Student: The target is a major tail protein from Lactobacillaceae: MTDTKNDTVKLVTGVSDAFLVMKTASETSNSAPTYDTQVWRLPTLKKVGFKGNGKSVDIYGSSKKFATISQETGVEVSVSHLGFPIELLDLMRGEVAKNGVTFTTTTPKSLPEFAFGFIGNKQDGEHDGIWLPSVTLDPAMNEEWETGEDEFKEADLDMTLNAAGLRNSQVYATKYSSMRESAADFSIENFFKQVIFDEESLAAAVSAATTPASEG

The starting design is a 91-residue minibinder: GEEEAEERARELFAELIRENEPGASEEDLEGAAEAFRLYIRLRREAREAGESPVNRFFKFFAEGEDVSEEALNFFFDVDDVYDELIERARS

Predicted starting complex, target first:
């Protein structure tokens, strides 16, 4: 005699890999985002936390200076400093290095948008996958480790990412779980080959996963 | 009815936590209960808005509402098991 119902329920035990994909074009209210084909994988992800911090920048009078950044969610990410590609960090900051030098200015700039994903490990080898399709790097963090932290240090790299809903759909997150029956024939690896942010992108990913690479 | 099934499902989730996390503290169990009640609310709102409960959670969270760290740890677990626990609660 066995109780198989309890055997199918698994709890989260930690996190593992993180994934990052830069947007190549931001969405509008009437158009979907587009993403780069390069998926950056961060195999030394240590921690993902969430903070409930909505932040607004008020627009004052006729001398308007800034747009409101409301409905953003802080996501704390910890990853091994030595495993973070500097090219990726430059992309997230919207910086171009010349001869190893980047320039910081006093004028506000629009930070590049990207998708951030991670794997949540569960008991018995099960896992969740989550995409946050529209995030930006919180610029306050750049000073702490950009200003001369010794790469020899094994300190964690702690980042805050500000997550938002896509402008066309208000999708903040998509989630895959290997525990669902509907996950048959679609793996966590398939989920992270590209950003999944709507039903069309999911359908394309499912089709690619069930059809050997071939057509155009 | 439905409220009764939801209450039983929450108790089943607490039992699941105790069985699978023997070192769970009272704060963990309170967080699990908080996560379950929040999930019920957000699932109902998500159904009315035509979105997933996880997506609704991010909108709720983005509005700056406070959620304990313990509840954050369990919210996605609830999303994974909710349908199973509700089915058990009704039988």
């Amino acid at each position: 005699m066995t109780d198989t119902k309890n055997d199918t329920v698994k709890l989260v035990t930690g996190v593992s890999d993180a994934f990052l994909v830069m947007k190549t074009a931001s969405e509008t209210s009437n158009s979907a985002p587009t993403y780069d084909t390069q998926v950056w994988r961060l195999p030394t992800l240590k921690k993902v936390g969430f903070k409930g911090n909505g932040k607004s920048v008020d627009i004052y009078g006729s001398s308007k200076k800034f747009a409101t950044i409301s409905q953003e969610t802080g996501v704390e990410v910890s990853v091994s400093h030595l495993g973070f590609p500097i090219e990726l960090l430059d992309l997230m900051r919207g910086e171009v290095a010349k001869n190893g030098v980047t320039f910081t200015t006093t004028t506000p700039k629009s930070l590049p948008e990207f998708a951030f994903g991670f794997i949540g490990n569960k008991q018995d080898g099960e896992h969740d996958g989550i995409w946050l399709p529209s995030v930006t790097l919180d610029p306050a963090m750049n000073e702490e480790w950009e200003t001369g932290e010794d790469e020899f240090k094994e300190a964690d790299l702690d980042m805050t990412l500000n997550a938002a809903g896509l402008r066309n759909s208000q999708v903040y997150a998509t989630k895959y779980s290997s525990m669902r029956e509907s996950a048959a024939d679609f793996s966590i690896e398939n989920f992270f080959k590209q950003v999944i942010f709507d039903e069309e992108s999911l359908a394309a990913a499912v089709s690619a996963a069930t059809t050997p690479a071939s057509e155009g | 009815g439905e409220e009764e099934a939801e209450e039983r499902a929450r108790e089943l989730f607490a039992e699941l936590i105790r069985e699978n996390e023997p070192g769970a503290s009272e704060e963990d169990l309170e967080g699990a209960a908080e996560a379950f009640r929040l999930y019920i609310r957000l699932r109902r709102e998500a159904r009315e808005a035509g979105e997933s409960p996880v997506n609704r959670f991010f909108k709720f969270f983005a509005e700056g509402e406070d959620v304990s760290e313990e509840a954050l740890n369990f919210f996605f677990d609830v999303d994974d098991v909710y349908d199973e626990l509700i089915e058990r609660a009704r039988s």

Where do they meet?

Tutor: Binder helices 3 and 4 lie against target strands bearing hydrophobic Phe50 and Tyr172 and positively charged Lys122 and Lys175. Helix 1 meets a target loop around Val9. All structures and binding outcomes here are computed predictions, not measurements.

Student: Round 1 mutates the binder with Asn55Arg, Phe61Asp and Arg88Leu. What happens?

Tutor: Predicted binding is far weaker. Binder Asn55 hydrogen-bonds to the target backbone at Gln170, Tyr172 and Ala173, while binder Phe61 rests on target Phe50, Lys51 and Gly52. Binder Arg88 hydrogen-bonds to target Lys5 and Asn6. The variant cannot be placed reliably, so its contacts are unknown. The starting design remains the parent sequence, which changes only when a variant beats it.

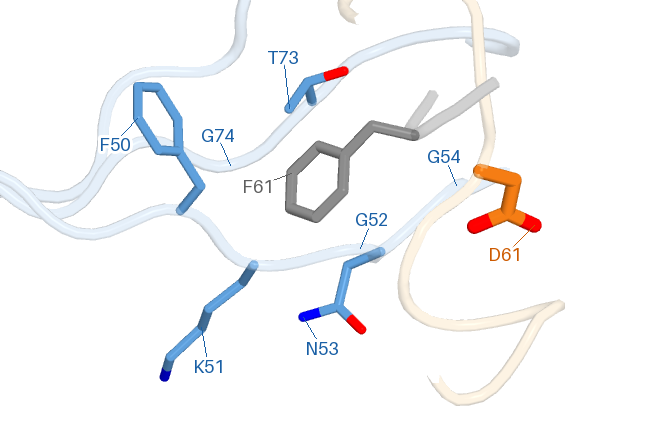
Phe61Asp overlaid on the parent's pose, with the old side chain gray, the new one orange and target residues, including Phe50, Lys51 and Gly52, blue. Dashes in these pictures mark polar contacts in a single prediction; the text goes by what most predictions agree on, which may be fewer bonds.

Student: What about Lys59Val and Asp77Trp in round 2?

Tutor: They are expected to hurt badly. Binder Lys59 lies against target Gln170 and Tyr172, and binder Asp77 forms a salt bridge with target Lys122. No dependable pose emerges, but bulky, neutral tryptophan could not keep that charge pair.

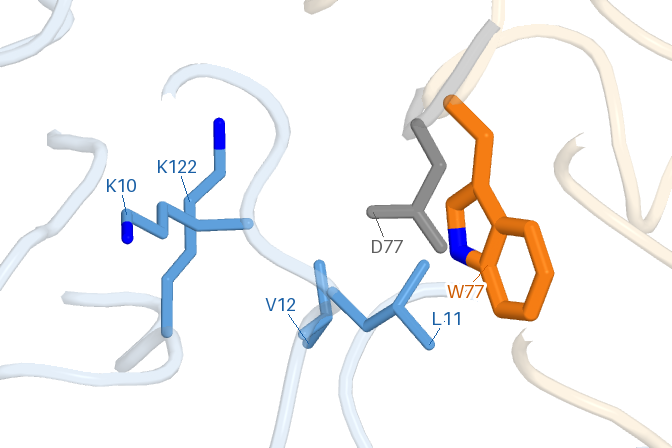
Asp77Trp beside target Leu11, Val12 and Lys122.

Student: Round 3 repeats Phe61Asp and Arg88Leu, leaving binder Asn55 alone.

Tutor: This also scores far below the parent sequence, with no trustworthy placement, so Asn55Arg is not needed for the drop. Burying a charge near target Phe50 may be costly, and leucine cannot make arginine's side-chain hydrogen bonds. Either could be responsible.

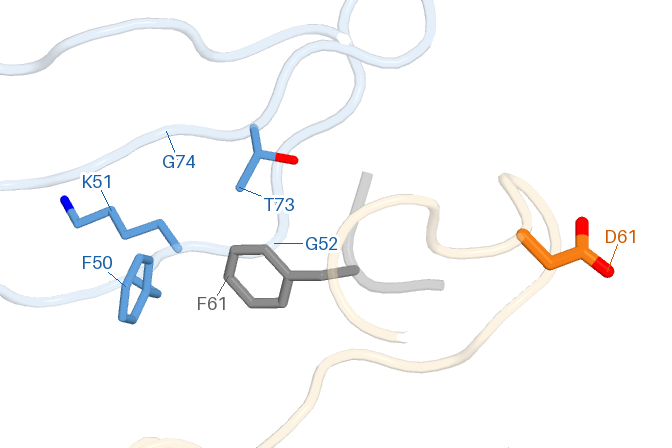
Phe61Asp superimposed on the parent's pose near target Phe50, Gly52 and Thr73.

Student: Round 4 combines Phe58Ile, Lys59Arg and Arg88Leu.

Tutor: The set is predicted to impair binding severely. Binder Phe58, on helix 3, nestles among target Phe50, Leu132, Tyr172 and Ala173. Isoleucine branches near the backbone and might fill that space poorly, though an uncertain pose and two accompanying mutations leave this open.

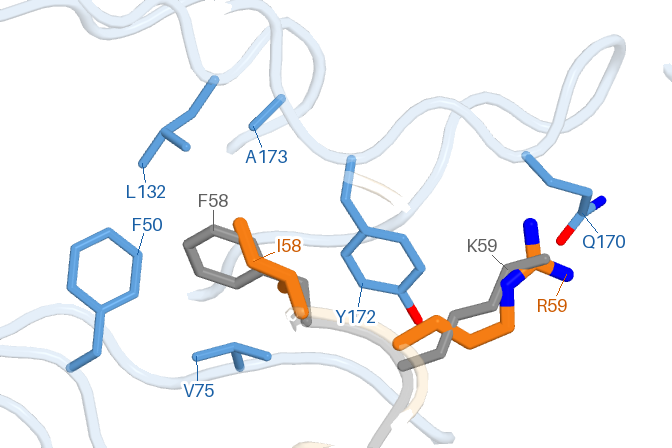
Phe58Ile and Lys59Arg with target Phe50, Leu132, Gln170 and Tyr172.

Student: And Asn73His with Glu84Arg in round 5?

Tutor: Predicted binding is stronger, and both enter the parent sequence. Neither helix 4 position engages the target much beforehand. Binder His73 only grazes target Val12, but binder Arg84 lies against target Asp7 and hydrogen-bonds to the backbone of target Met179. A long, positive side chain plausibly suits the acidic neighbor better than glutamate does, although neither mutation is tested alone.

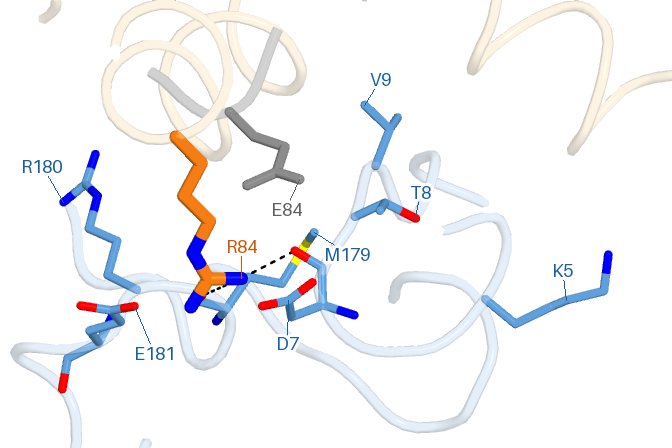
Glu84Arg near target Asp7, Met179 and Glu181.

Student: Round 6 brings Asn20Gln, Arg43Leu and Phe58Met.

Tutor: Together they are predicted to be very harmful. Binder Asn20 hydrogen-bonds to the backbone of target Val9, binder Phe58 occupies the hydrophobic patch, and binder Arg43 has no consistent target contact. Without a reliable new pose, the contacts cannot single out a cause.

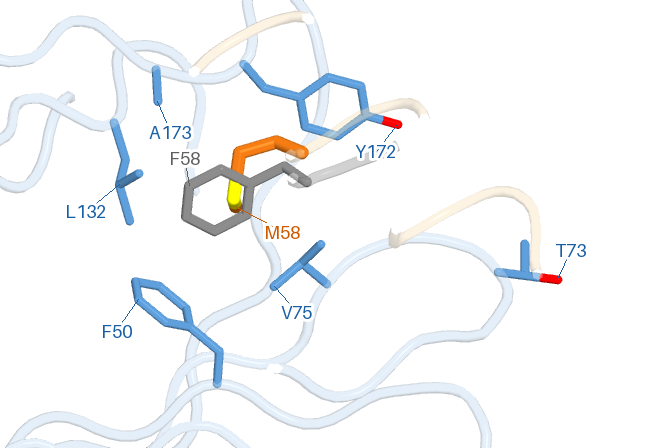
Phe58Met among target Phe50, Leu132 and Tyr172.

Student: How do Asn55Tyr and Lys59Ile fare in round 7?

Tutor: They score far below the parent sequence, and their placement is unresolved. The small amide of binder Asn55 can both donate and accept hydrogen bonds along the target backbone, an arrangement tyrosine probably cannot reproduce. Isoleucine may also fit poorly against target Tyr172.

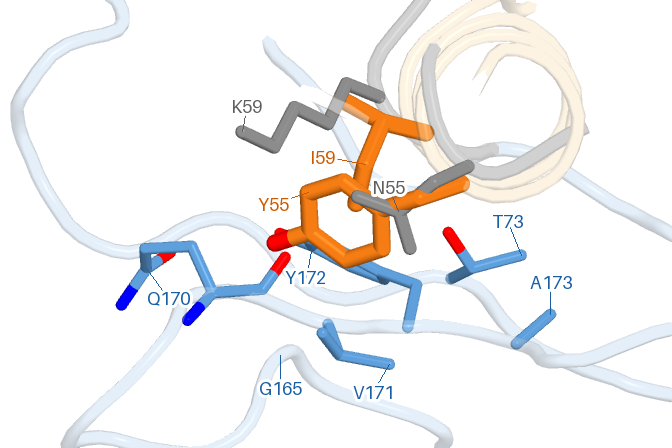
Asn55Tyr and Lys59Ile overlaid on the parent's pose by target Gln170, Tyr172 and Ala173.

Student: Round 8 tries Ala62Glu, Asp77Leu and Asp80Trp.

Tutor: These are expected to hurt greatly. Binder Ala62 makes only glancing contact, but both binder aspartates pair with target Lys122, and binder Asp80 also pairs with target Lys175. The new pose is uncertain, but stripping those lysines of their partners is a likely cost.

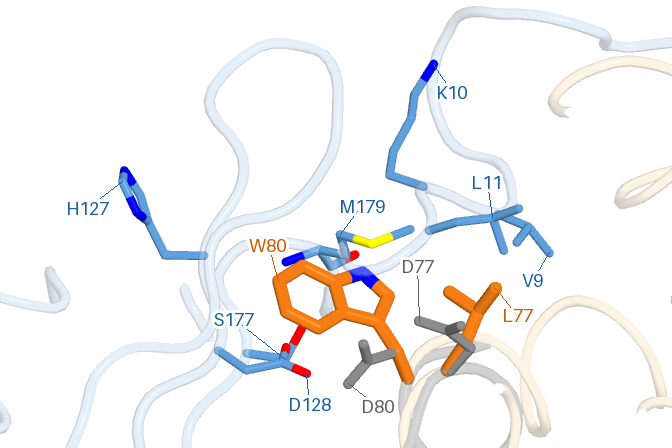
Asp80Trp and Asp77Leu set on the parent's pose near target Leu11, Asp128 and Ser177.

Student: What of Leu16Asp, Phe61Ile and Ala62Val in round 9?

Tutor: The trio is predicted to improve binding and joins the parent sequence. Binder Asp16 keeps leucine's contact with target Val9, adds a hydrogen bond to its backbone and reaches target Thr8. Binder Ile61 retains only target Gly52 as a partner, and binder Val62 brushes target Thr73 and Tyr172. Elsewhere, hydrogen bonds appear to target Gln123 and Asp7. The added polar contacts may outweigh the reduced packing.

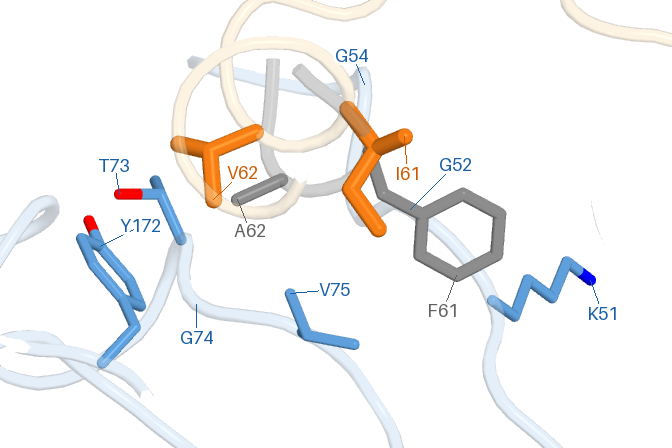
Phe61Ile and Ala62Val beside target Gly52, Thr73 and Tyr172.

Student: Round 10 pairs Asp16Phe with Asn55Arg.

Tutor: Predicted binding is much weaker. Both mutations replace compact side chains that hydrogen-bond to the target backbone, at Val9 and around Tyr172. The larger replacements may not fit there, though no credible pose shows it.

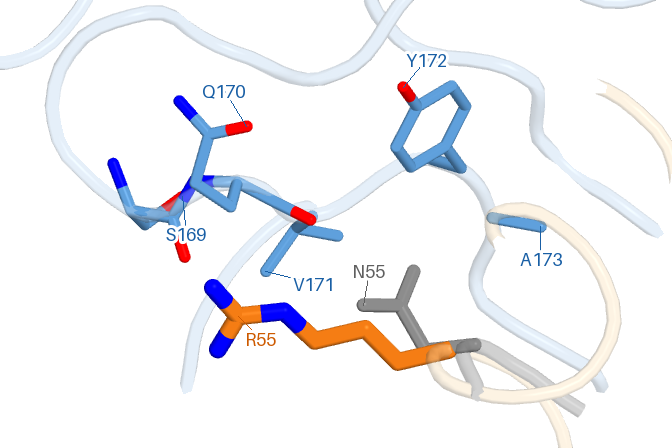
Asn55Arg superimposed on the parent's pose along target Gln170, Val171 and Tyr172.

Student: Round 11 has Asn20Gln, Asp28Glu and Phe58Met.

Tutor: This combination is expected to help, and all three carry forward. Binder Gln20 hydrogen-bonds to target Thr8 instead of Val9 and Gln123, while binder position 28 still lacks steady contact. Flexible binder Met58 keeps most of phenylalanine's partners, trading target Leu132 for Val75. The binder also gains a salt bridge to target Lys55 and a hydrogen bond to target Asp58, while its Asp77 loses touch with target Leu11.

Two of these mutations appear in round 6, so the difference could lie in Arg43Leu, Asp28Glu or the changed parent sequence.

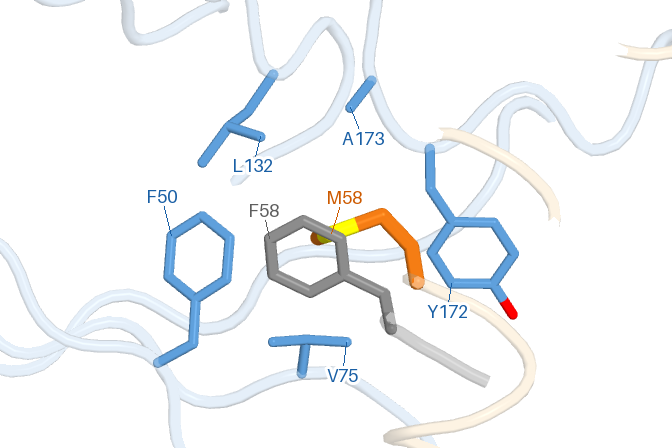
Phe58Met with target Phe50, Val75 and Tyr172.

Student: And Val62Ser, Glu69Asp and Asp80His in round 12?

Tutor: They are predicted to impair binding sharply, leaving no reliable pose. Binder Val62 now sits against target Gly74 and Val75, whereas binder Glu69 is peripheral. Serine offers less hydrophobic surface, and mostly neutral histidine would probably forfeit the salt bridges of binder Asp80.

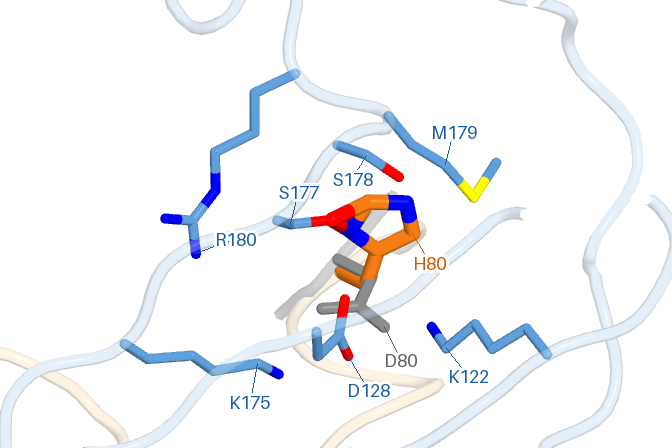
Asp80His near target Lys122, Lys175 and Ser177.

Student: Round 13 introduces Asp16His, Gly64Lys and Asp79Gln.

Tutor: The variant scores far below the parent sequence. Binder Asp79 pairs with target Lys175 and Arg180, salt bridges that neutral glutamine cannot form. Histidine may disturb the bond to target Val9, and losing binder Gly64, which just skims target Asn53, could strain its loop. With the pose unsettled, these remain inferences.

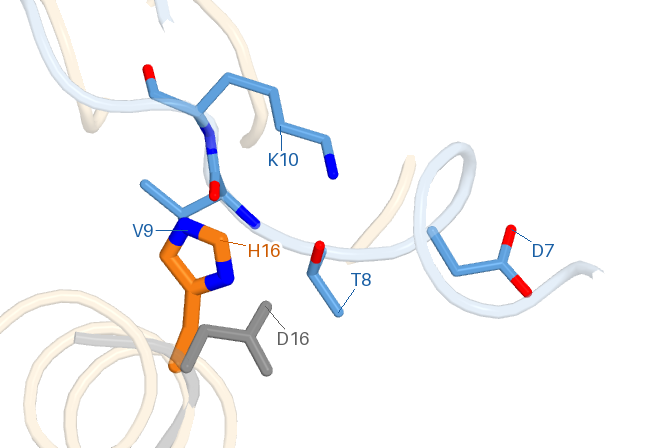
Asp16His overlaid on the parent's pose beside target Thr8 and Val9.

Student: What happens with Met58Leu, Lys59Glu and Asp80Glu in round 14?

Tutor: Predicted binding is far weaker, and the new contacts are unclear. Two mutations alter shape and charge against target Tyr172. Asp80Glu preserves charge, but its extra length might misalign bonds to target Lys122, Lys175 and Ser177, or crowd the negative target Asp128.

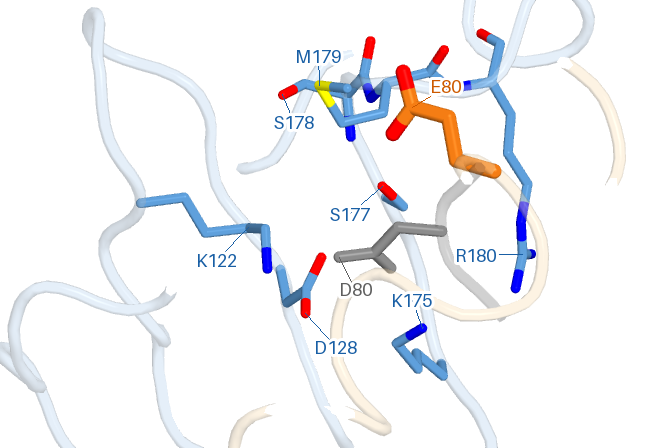
Asp80Glu set on the parent's pose among target Lys122, Asp128 and Lys175.

Student: Round 15 tests Met58Leu and Asp79Glu.

Tutor: Even this conservative pair is predicted to be very harmful, with no convincing placement. Branched leucine may not follow methionine's path between target Phe50 and Val75, or glutamate may overshoot target Lys175 and Arg180.

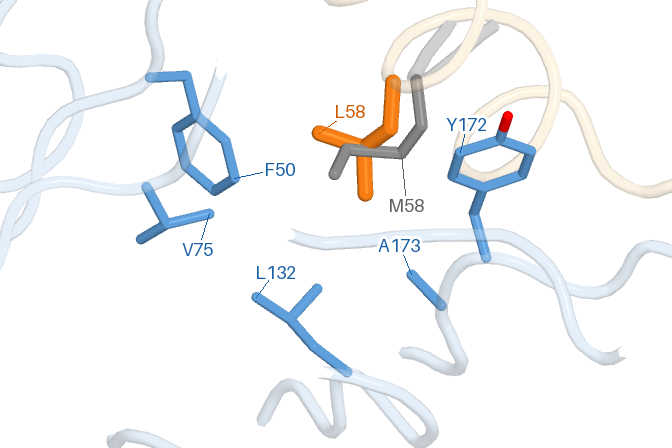
Met58Leu beside target Phe50, Val75 and Tyr172.

Student: Which design comes out best?

Tutor: The round 11 design, whose predicted binding is far stronger than the start's. It carries Leu16Asp, Asn20Gln, Asp28Glu, Phe58Met, Phe61Ile, Ala62Val, Asn73His and Glu84Arg: GEEEAEERARELFAEDIREQEPGASEEELEGAAEAFRLYIRLRREAREAGESPVNRFMKFIVEGEDVSEEALHFFFDVDDVYDRLIERARS

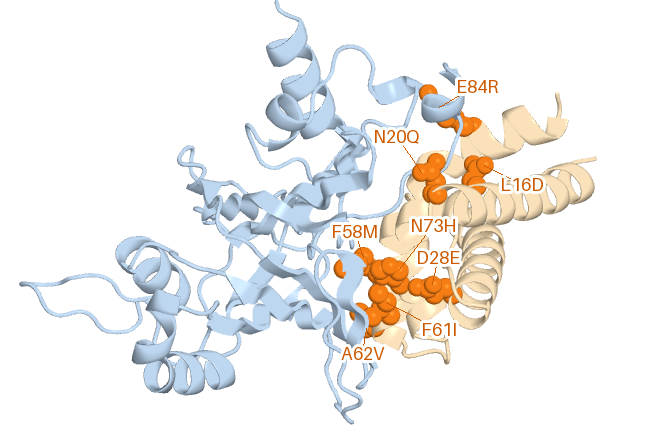
The final complex, with the target pale blue, the binder pale orange and side chains that differ from the start as orange spheres.

Student: So what does this target want from a binder?

Tutor: The predictions favor a hydrophobic center, with binder Met58, Ile61, Val62 and Phe76 covering the region around target Phe50 and Val75. Beside it, they favor a small amide at binder position 55 to bond with the target backbone, and aspartates at binder positions 77, 79 and 80 facing target Lys122, Lys175 and Arg180. At the edge, binder Asp16, Gln20, Arg84 and Arg88 supply hydrogen bonds to the target's N-terminal stretch.

They disfavor variants with bulky residues at binder position 55, rings at 16, branched side chains at 58, aspartate at 61, or replacements for those three helix 4 aspartates, even glutamate. Every variant altering binder Lys59 or Arg88 also scores poorly. Because the mutations come in groups, each preference is an inference.